Scientist: The target is an avidin/streptavidin family protein from Shewanella.

Target sequence: MTKRTYFSMIVLLISSINYQLTSYATDTLVPSTKKEDTLIGAWYNFNAHGCSSMYITQESKKGRLTGDFANGQAGWCAKPEQWFPLTGHMIGDNALTFTVNWQNDSQDCQSYTVWDGEIKDGILYTNWVLTSTNGGKTYHGEDTFYRECKCRHCPTP

Starting minibinder: MTDEERKNYLREAWRAIAELAKRGDTSALDILKKINGGEFPSDEMTDEQLKELHDALKAKLAE

Here is the predicted structure of the unmutated complex.
Amino acid sequence: MTKRTYFSMIVLLISSINYQLTSYATDTLVPSTKKEDTLIGAWYNFNAHGCSSMYITQESKKGRLTGDFANGQAGWCAKPEQWFPLTGHMIGDNALTFTVNWQNDSQDCQSYTVWDGEIKDGILYTNWVLTSTNGGKTYHGEDTFYRECKCRHCPTP
Amino acid sequence: MTDEERKNYLREAWRAIAELAKRGDTSALDILKKINGGEFPSDEMTDEQLKELHDALKAKLAE
């Protein structure tokens, strides 16, 4: 049984990413209520403990999402170079829920994370709940995902 | 059920999961275990399975 700790982390990182996104001039456009152009592709979360990568590989017409997730943050059961299946669904124009069961062919962390998120100006803001599948323990936190990797290394498939 | 109705059931089931997660309520996972073998809502469910899962999640959300 492994203990998971997600940290609400990253006022500094969020600030840094917002600064860099502003440098890409997305913030000089009108405030957007439009749908994100596509969810397909890479999304990155990072903090002082490491970088995680999420790749959304399919989006169905009904809003179903599939993909893969690698946790690059130190201190978790899920090892940094391991990829876990992701499933999710759009629940509004720029709102989505997705989950990772922390089980693959190489390891089983006996736990799930559910993220509930909203996309604003290409940034995915989430709250999450992690629970074990056999112990009933839960953990909560916040993750923010960006379309570009700002770490020295982000996991890649 | 029509394709549009089925799409709405899928979206609303996932929306309920998201709202329960926002509350810090982990009972959606228990409901998924009990009704759908631990699997999240998908296109592979029969109409009857999807309605059962949807209704259970929405009832929990309404509590």

Colleague: All structures and binding outcomes here are computed, not measured.

Scientist: Is predicted binding worse or better with N8->R/W14->F/F40->P in the binder?

Colleague: Much worse. In the starting design, W14 on the first helix lies against target T87, G88, H89 and T97, while loop residue F40 rests on target T99 and Y112. N8 has no lasting contact. The variant cannot be placed reliably, perhaps because both aromatic contacts are disturbed.

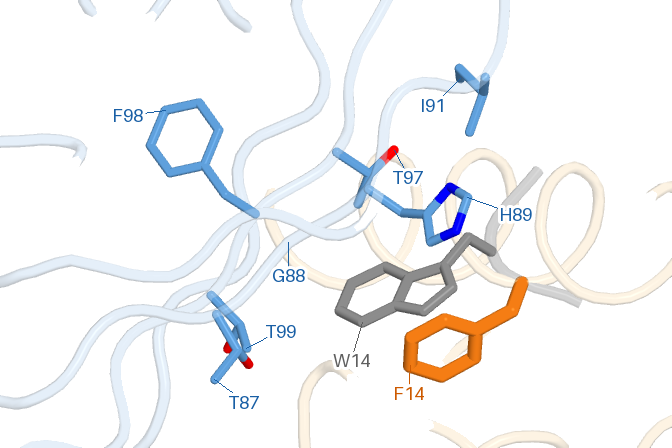
W14->F on the earlier pose near target G88, H89 and T97, with the old side chain gray, the new one orange and target residues blue. These views use one predicted model apiece and draw its polar contacts as dashes; a bond that most other predictions lack is treated as absent in the text.

Scientist: Is the expected effect of I17->L/A21->F on affinity positive, negative or null?

Colleague: Negative. On the first helix, A21 touches target V114 and I17 just grazes it. The variant's position is uncertain, and the loss could come from either mutation.

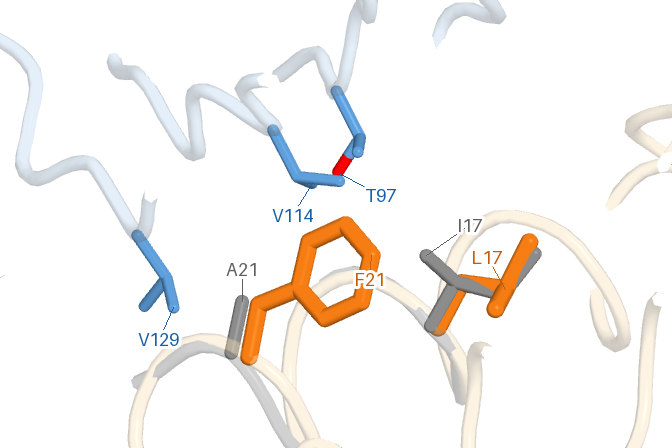
I17->L/A21->F on the earlier pose, near target T97, V114 and V129.

Scientist: Can W14->L/A21->L out-bind the current lead in the predictions?

Colleague: No, it falls short. Leucine replaces both the broad ring over target T87 to H89 and the small methyl beside target V114. No dependable binding geometry emerges, and the two effects cannot be separated.

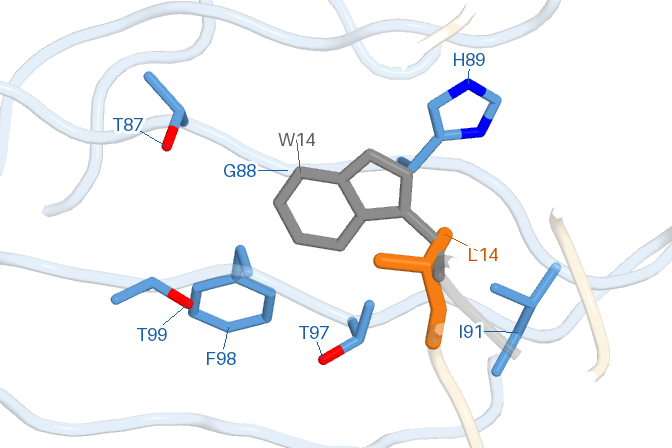
W14->L near target T87, G88, H89 and T97.

Scientist: What's the likely effect of L29->M/F40->M?

Colleague: Likely a large loss in binding. L29, on the second helix, has no regular target contact, but F40 meets target T99 and Y112. A flexible methionine may replace that ring poorly, though the variant's placement is unresolved and L29->M could contribute.

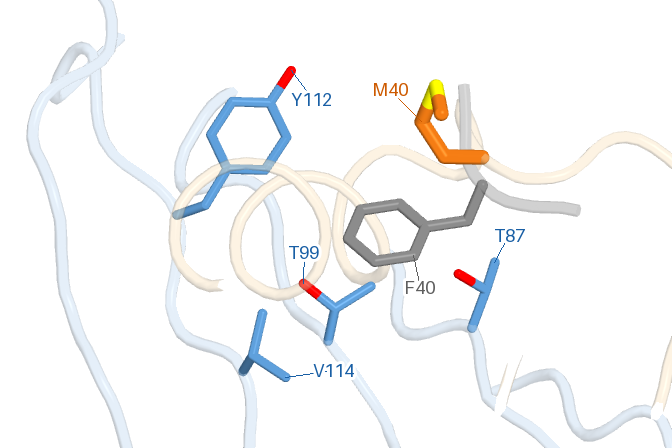
F40->M on the earlier pose, near target T99 and Y112.

Scientist: Does R11->S/A18->N make modelled binding worse or better?

Colleague: Far worse. Both are on the first helix, R11 against target I91 and A18 against target T97 and D116. Serine has less reach, and asparagine may fit awkwardly, but without a trustworthy model of the complex these remain guesses.

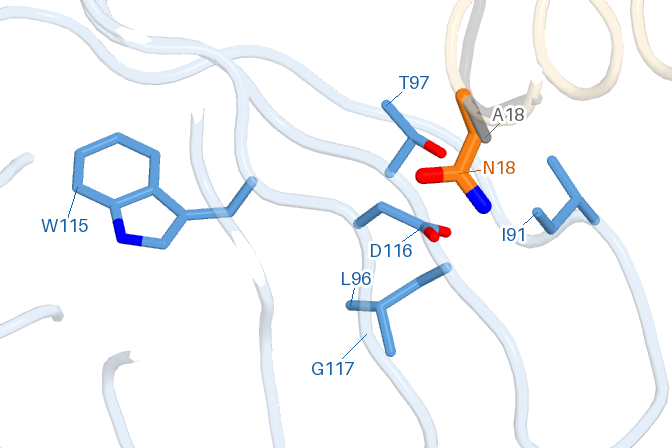
A18->N on the earlier pose, near target T97 and D116.

Scientist: Is W14->L alone predicted to be positive, negative or null?

Colleague: Strongly negative, and no clear binding arrangement survives. This isolates W14, suggesting that leucine cannot cover the target strands around G88 and T97 as tryptophan does. The contacts don't explain why the loss is milder when A21->L accompanies it.

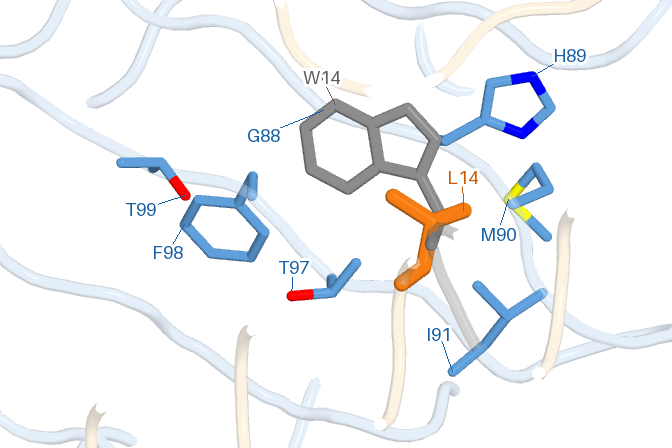
W14->L near target G88, H89 and T97.

Scientist: Is W14->L/A18->E/A21->L expected to beat the current lead?

Colleague: No, it falls far short, with no reliable placement. It gives up the tryptophan and puts an acid where A18 touches target D116. Those like charges could repel, but W14->L is already very costly alone.

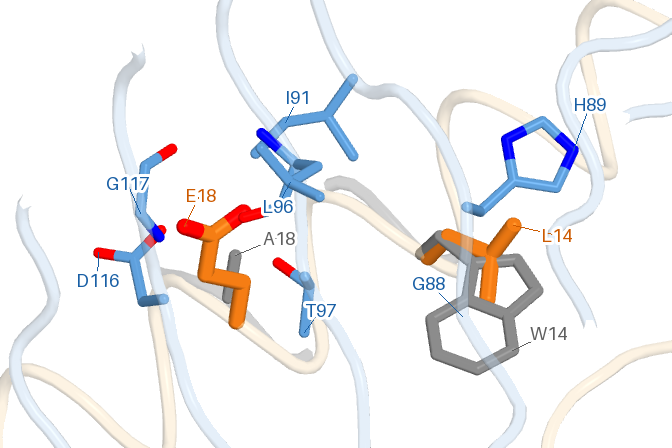
W14->L/A18->E on the earlier pose, near target H89, T97 and D116.

Scientist: What should we expect from K7->R?

Colleague: Likely no real change in binding. Lysine and arginine at this first-helix position both merely brush target K62, and the positive charge is the same. The starting design remains the current lead.

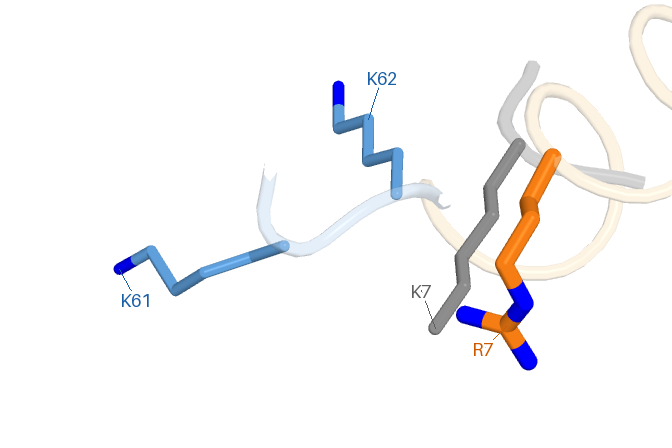
K7->R near target K61 and K62.

Scientist: With K7->E/L29->E/F40->M, is computed binding worse or better?

Colleague: Worse. Glutamate at 7 might attract target K62, but the variant also loses the ring against target T99 and Y112 and puts a charge on the second helix. Its orientation is uncertain, so no single mutation can be blamed.

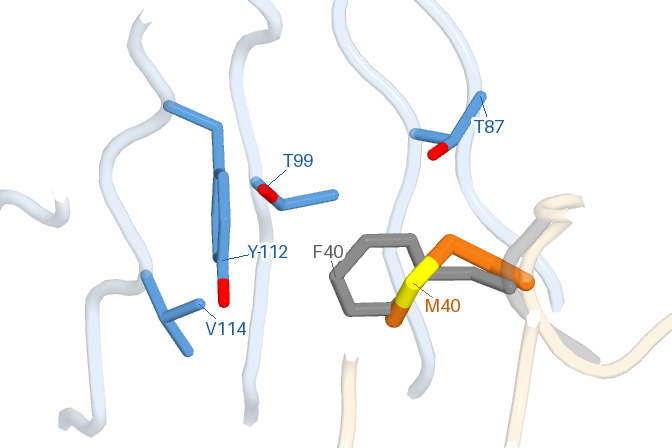
F40->M near target T99 and Y112.

Scientist: Is the predicted effect of A18->K positive, negative or null?

Colleague: Strongly positive, and it becomes the current lead. Alanine touches target T97 and D116. Lysine runs along target V114, W128 and V129, forms a salt bridge with D116 and hydrogen-bonds to N127. Its long hydrocarbon stem and charged tip seem well matched to a nonpolar patch beside an acid.

The binder also shifts. R11 gains a hydrogen bond to the backbone of target I91, W14 leaves target H89 and picks up F98 and V114, and K22 gives up its own salt bridge to target D116.

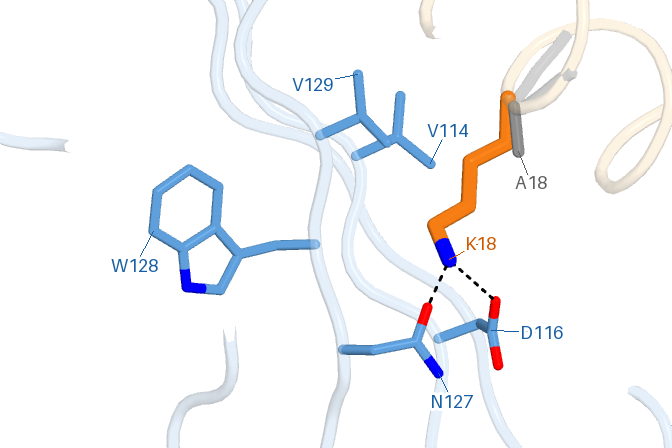
A18->K near target V114, D116, N127 and V129, with the old binder laid onto the new pose.

Scientist: Do the predictions have A21->E/L29->K/E44->P out-binding that lead?

Colleague: No, it trails badly. In the shifted lead, A21 contacts target T131 and hydrogen-bonds to it through the backbone, L29 rests on target Y112 and T133, and loop residue E44 pairs with target R64. Charging two nonpolar positions and removing a salt bridge could each hurt, and the variant finds no convincing placement.

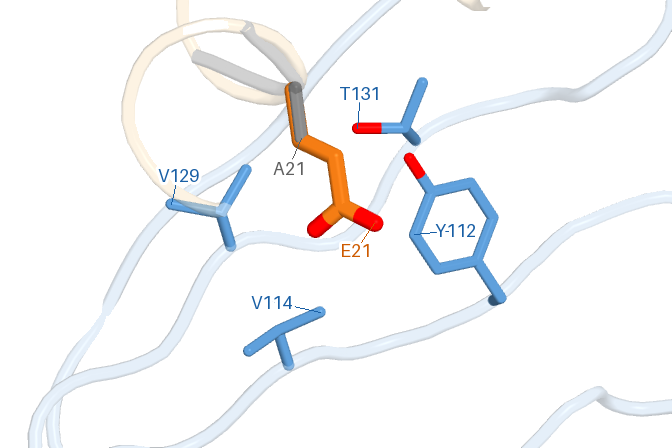
A21->E on the earlier pose, near target Y112, V114 and T131.

Scientist: What's the likely effect of R11->M/S42->W?

Colleague: Likely a large drop in binding. R11 lies against target I91 and hydrogen-bonds to its backbone, whereas methionine keeps no stable contact. In the binder's loop, S42 touches target R64, but tryptophan ends up on I91, with the binder sitting differently. The lost hydrogen bond or the added bulk could be responsible.

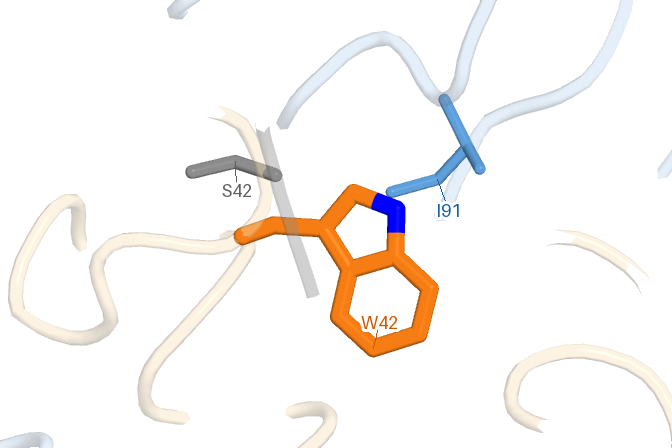
S42->W near target I91, with the old binder laid onto the new pose.

Scientist: Is predicted binding worse or better with F40->I?

Colleague: Much worse, and the binder's position becomes uncertain. Isoleucine is still hydrophobic, so this single mutation suggests that target T99 and Y112 favor the flat shape of phenylalanine. That also fits the losses in trials containing methionine or proline here.

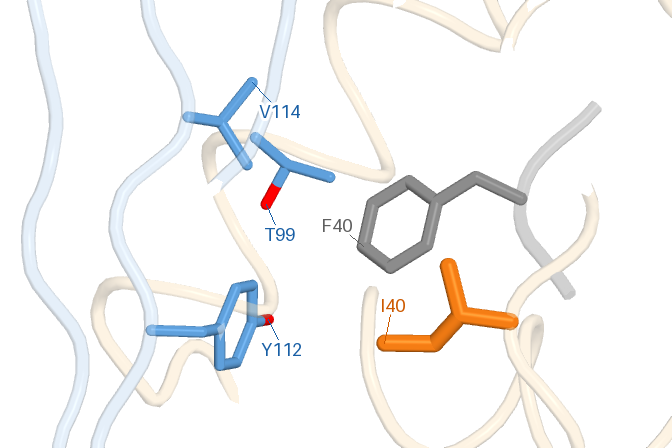
F40->I on the earlier pose, near target T99, Y112 and V114.

Scientist: Does K7->R/N8->A/R23->A have a positive, negative or null effect on modelled affinity?

Colleague: Positive, so all three first-helix mutations carry forward. K7 has no persistent contact in the lead, but arginine reaches target I91 and G92 and forms a salt bridge with D93. F40 also picks up target V114. Positions 8 and 23 have no steady target contact before or after.

Scientist: But isn't K7->R alone predicted to be neutral?

Colleague: In the starting design, yes. The shift that comes with K18 may bring target D93 within reach, but the alanines could also contribute, so the gain belongs to the set.

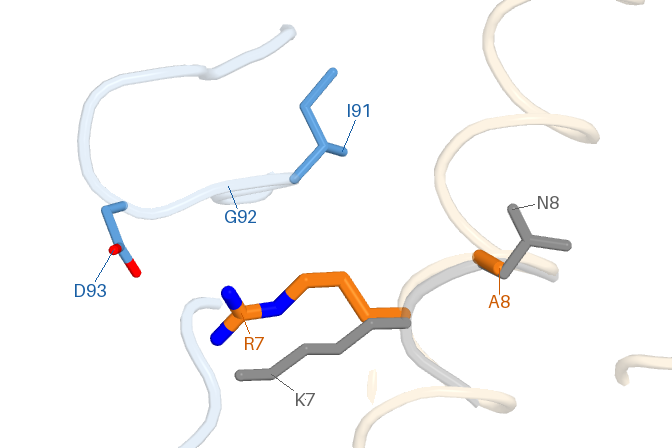
K7->R/N8->A near target I91, G92 and D93.

Scientist: Can K18->V out-bind the current lead, going by the predictions?

Colleague: No, it falls far short. Lysine bonds to target D116 and the N127 backbone while lying along V114, W128 and V129. Valine only skims D116, and the binder sits differently. As with alanine, a short, uncharged side chain apparently cannot span this site.

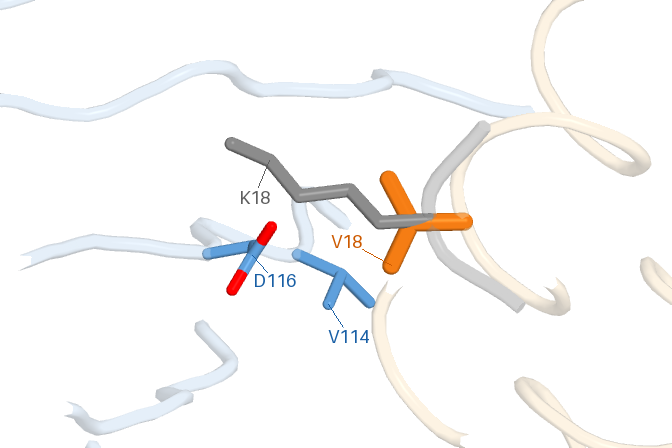
K18->V near target V114 and D116, with the old binder laid onto the new pose.

Scientist: What is L10->F/I17->K likely to do?

Colleague: Likely weaken binding sharply. On the first helix, L10 contacts target H89, and I17 lightly touches target Y112 and V114. Phenylalanine may crowd the histidine, or lysine may bury an unpaired charge, but the modelled complex is too uncertain to tell.

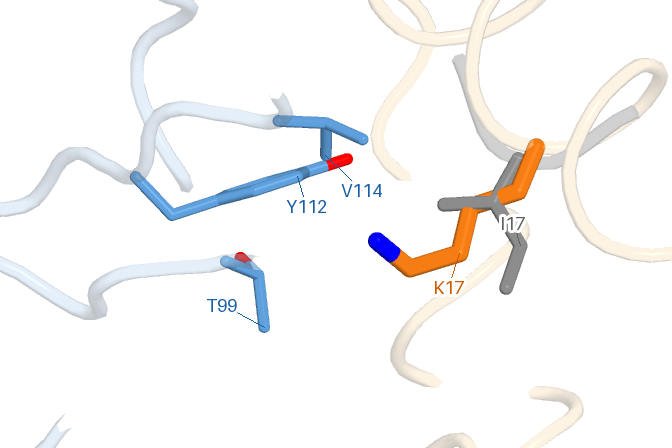
I17->K on the earlier pose, near target T99, Y112 and V114.

Scientist: Is binding expected to be worse or better with L29->P/E44->D?

Colleague: Neither; it is about unchanged, and the current lead stays. Proline keeps leucine's contact with target Y112 but loses T133. The shorter aspartate packs less against target R64 yet retains the salt bridge. Binder R7, T26 and S42 lose contact with target G92, N134 and R64, respectively, at no evident cost.

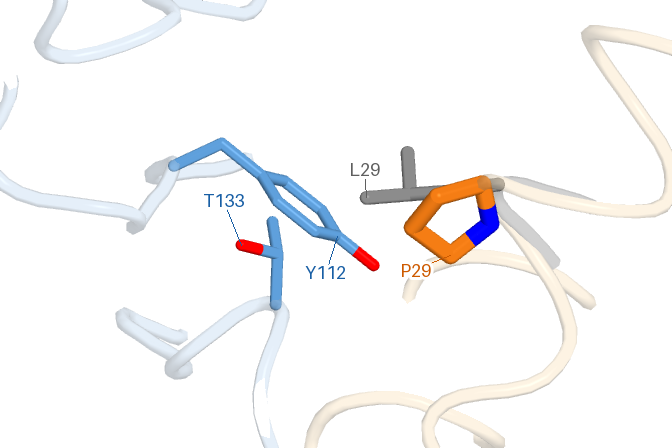
L29->P near target Y112 and T133.

Scientist: And is the computed effect of L29->K positive, negative or null?

Colleague: Strongly negative, with no well-defined binding position. Leucine lies against target Y112 and T133. Since the proline variant is tolerated, the trouble is probably charge on a nonpolar contact more than the loss of leucine's exact shape.

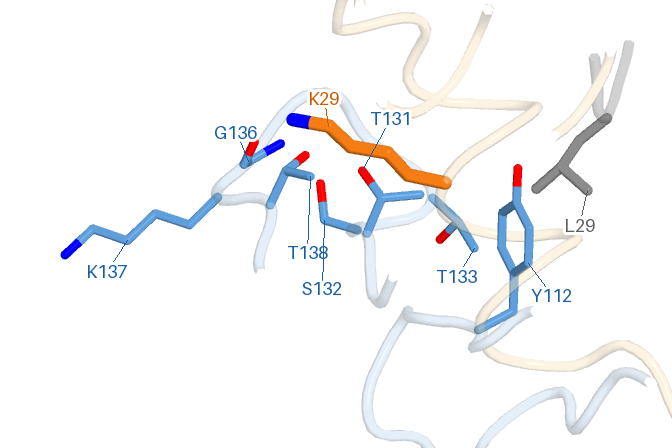
L29->K on the earlier pose, near target Y112 and T133.

Scientist: Is A21->F/T26->I predicted to out-bind the current lead?

Colleague: Yes, and both mutations are kept. A21 touches target Y112 and T131. Phenylalanine retains those contacts and adds V114, though the backbone hydrogen bond to T131 goes. On the second helix, T26 touches target N134, while isoleucine moves onto T133. Binder L29 loses target T133, and F40 loses target V114.

Fuller nonpolar coverage may explain the gain, but neither mutation is isolated. A21->F is also part of a losing pair with I17->L in the starting design, so its value may depend on its partner or on how the binder sits.

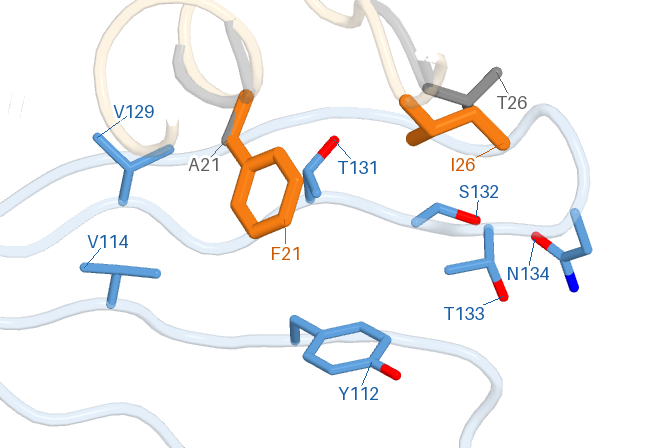
A21->F/T26->I near target Y112, V114, T131 and T133.

Scientist: Which design is best overall?

Colleague: That one, carrying K7->R/N8->A/A18->K/A21->F/R23->A/T26->I. It is predicted to bind far better than the start, with a confidently modelled interface.

Final sequence: MTDEERRAYLREAWRAIKELFKAGDISALDILKKINGGEFPSDEMTDEQLKELHDALKAKLAE

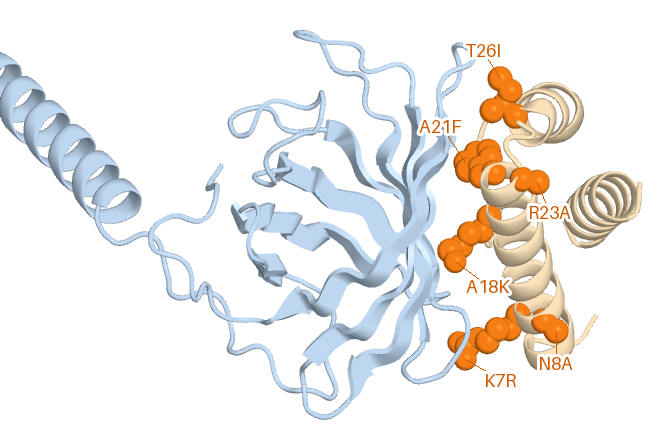
The whole final complex, with the target pale blue, the binder pale orange and side chains that differ from the start as orange spheres.

Scientist: So what does this target want from a binder?

Colleague: The predictions favor large nonpolar side chains across its strands, with well-placed charges around them. Single mutations give the clearest support to binder W14 over target G88 and T97, F40 on target T99 and Y112, K18 reaching target D116 and N127, and a nonpolar residue at 29 against target Y112.

With less direct evidence, they favor F21 near target V114, I26 on target T133, R7 paired with target D93, R11 at the backbone of target I91, and an acid at 44 facing target R64. They disfavor trading the rings at 14 or 40 for aliphatic side chains, shortening K18, or putting lysine at 29.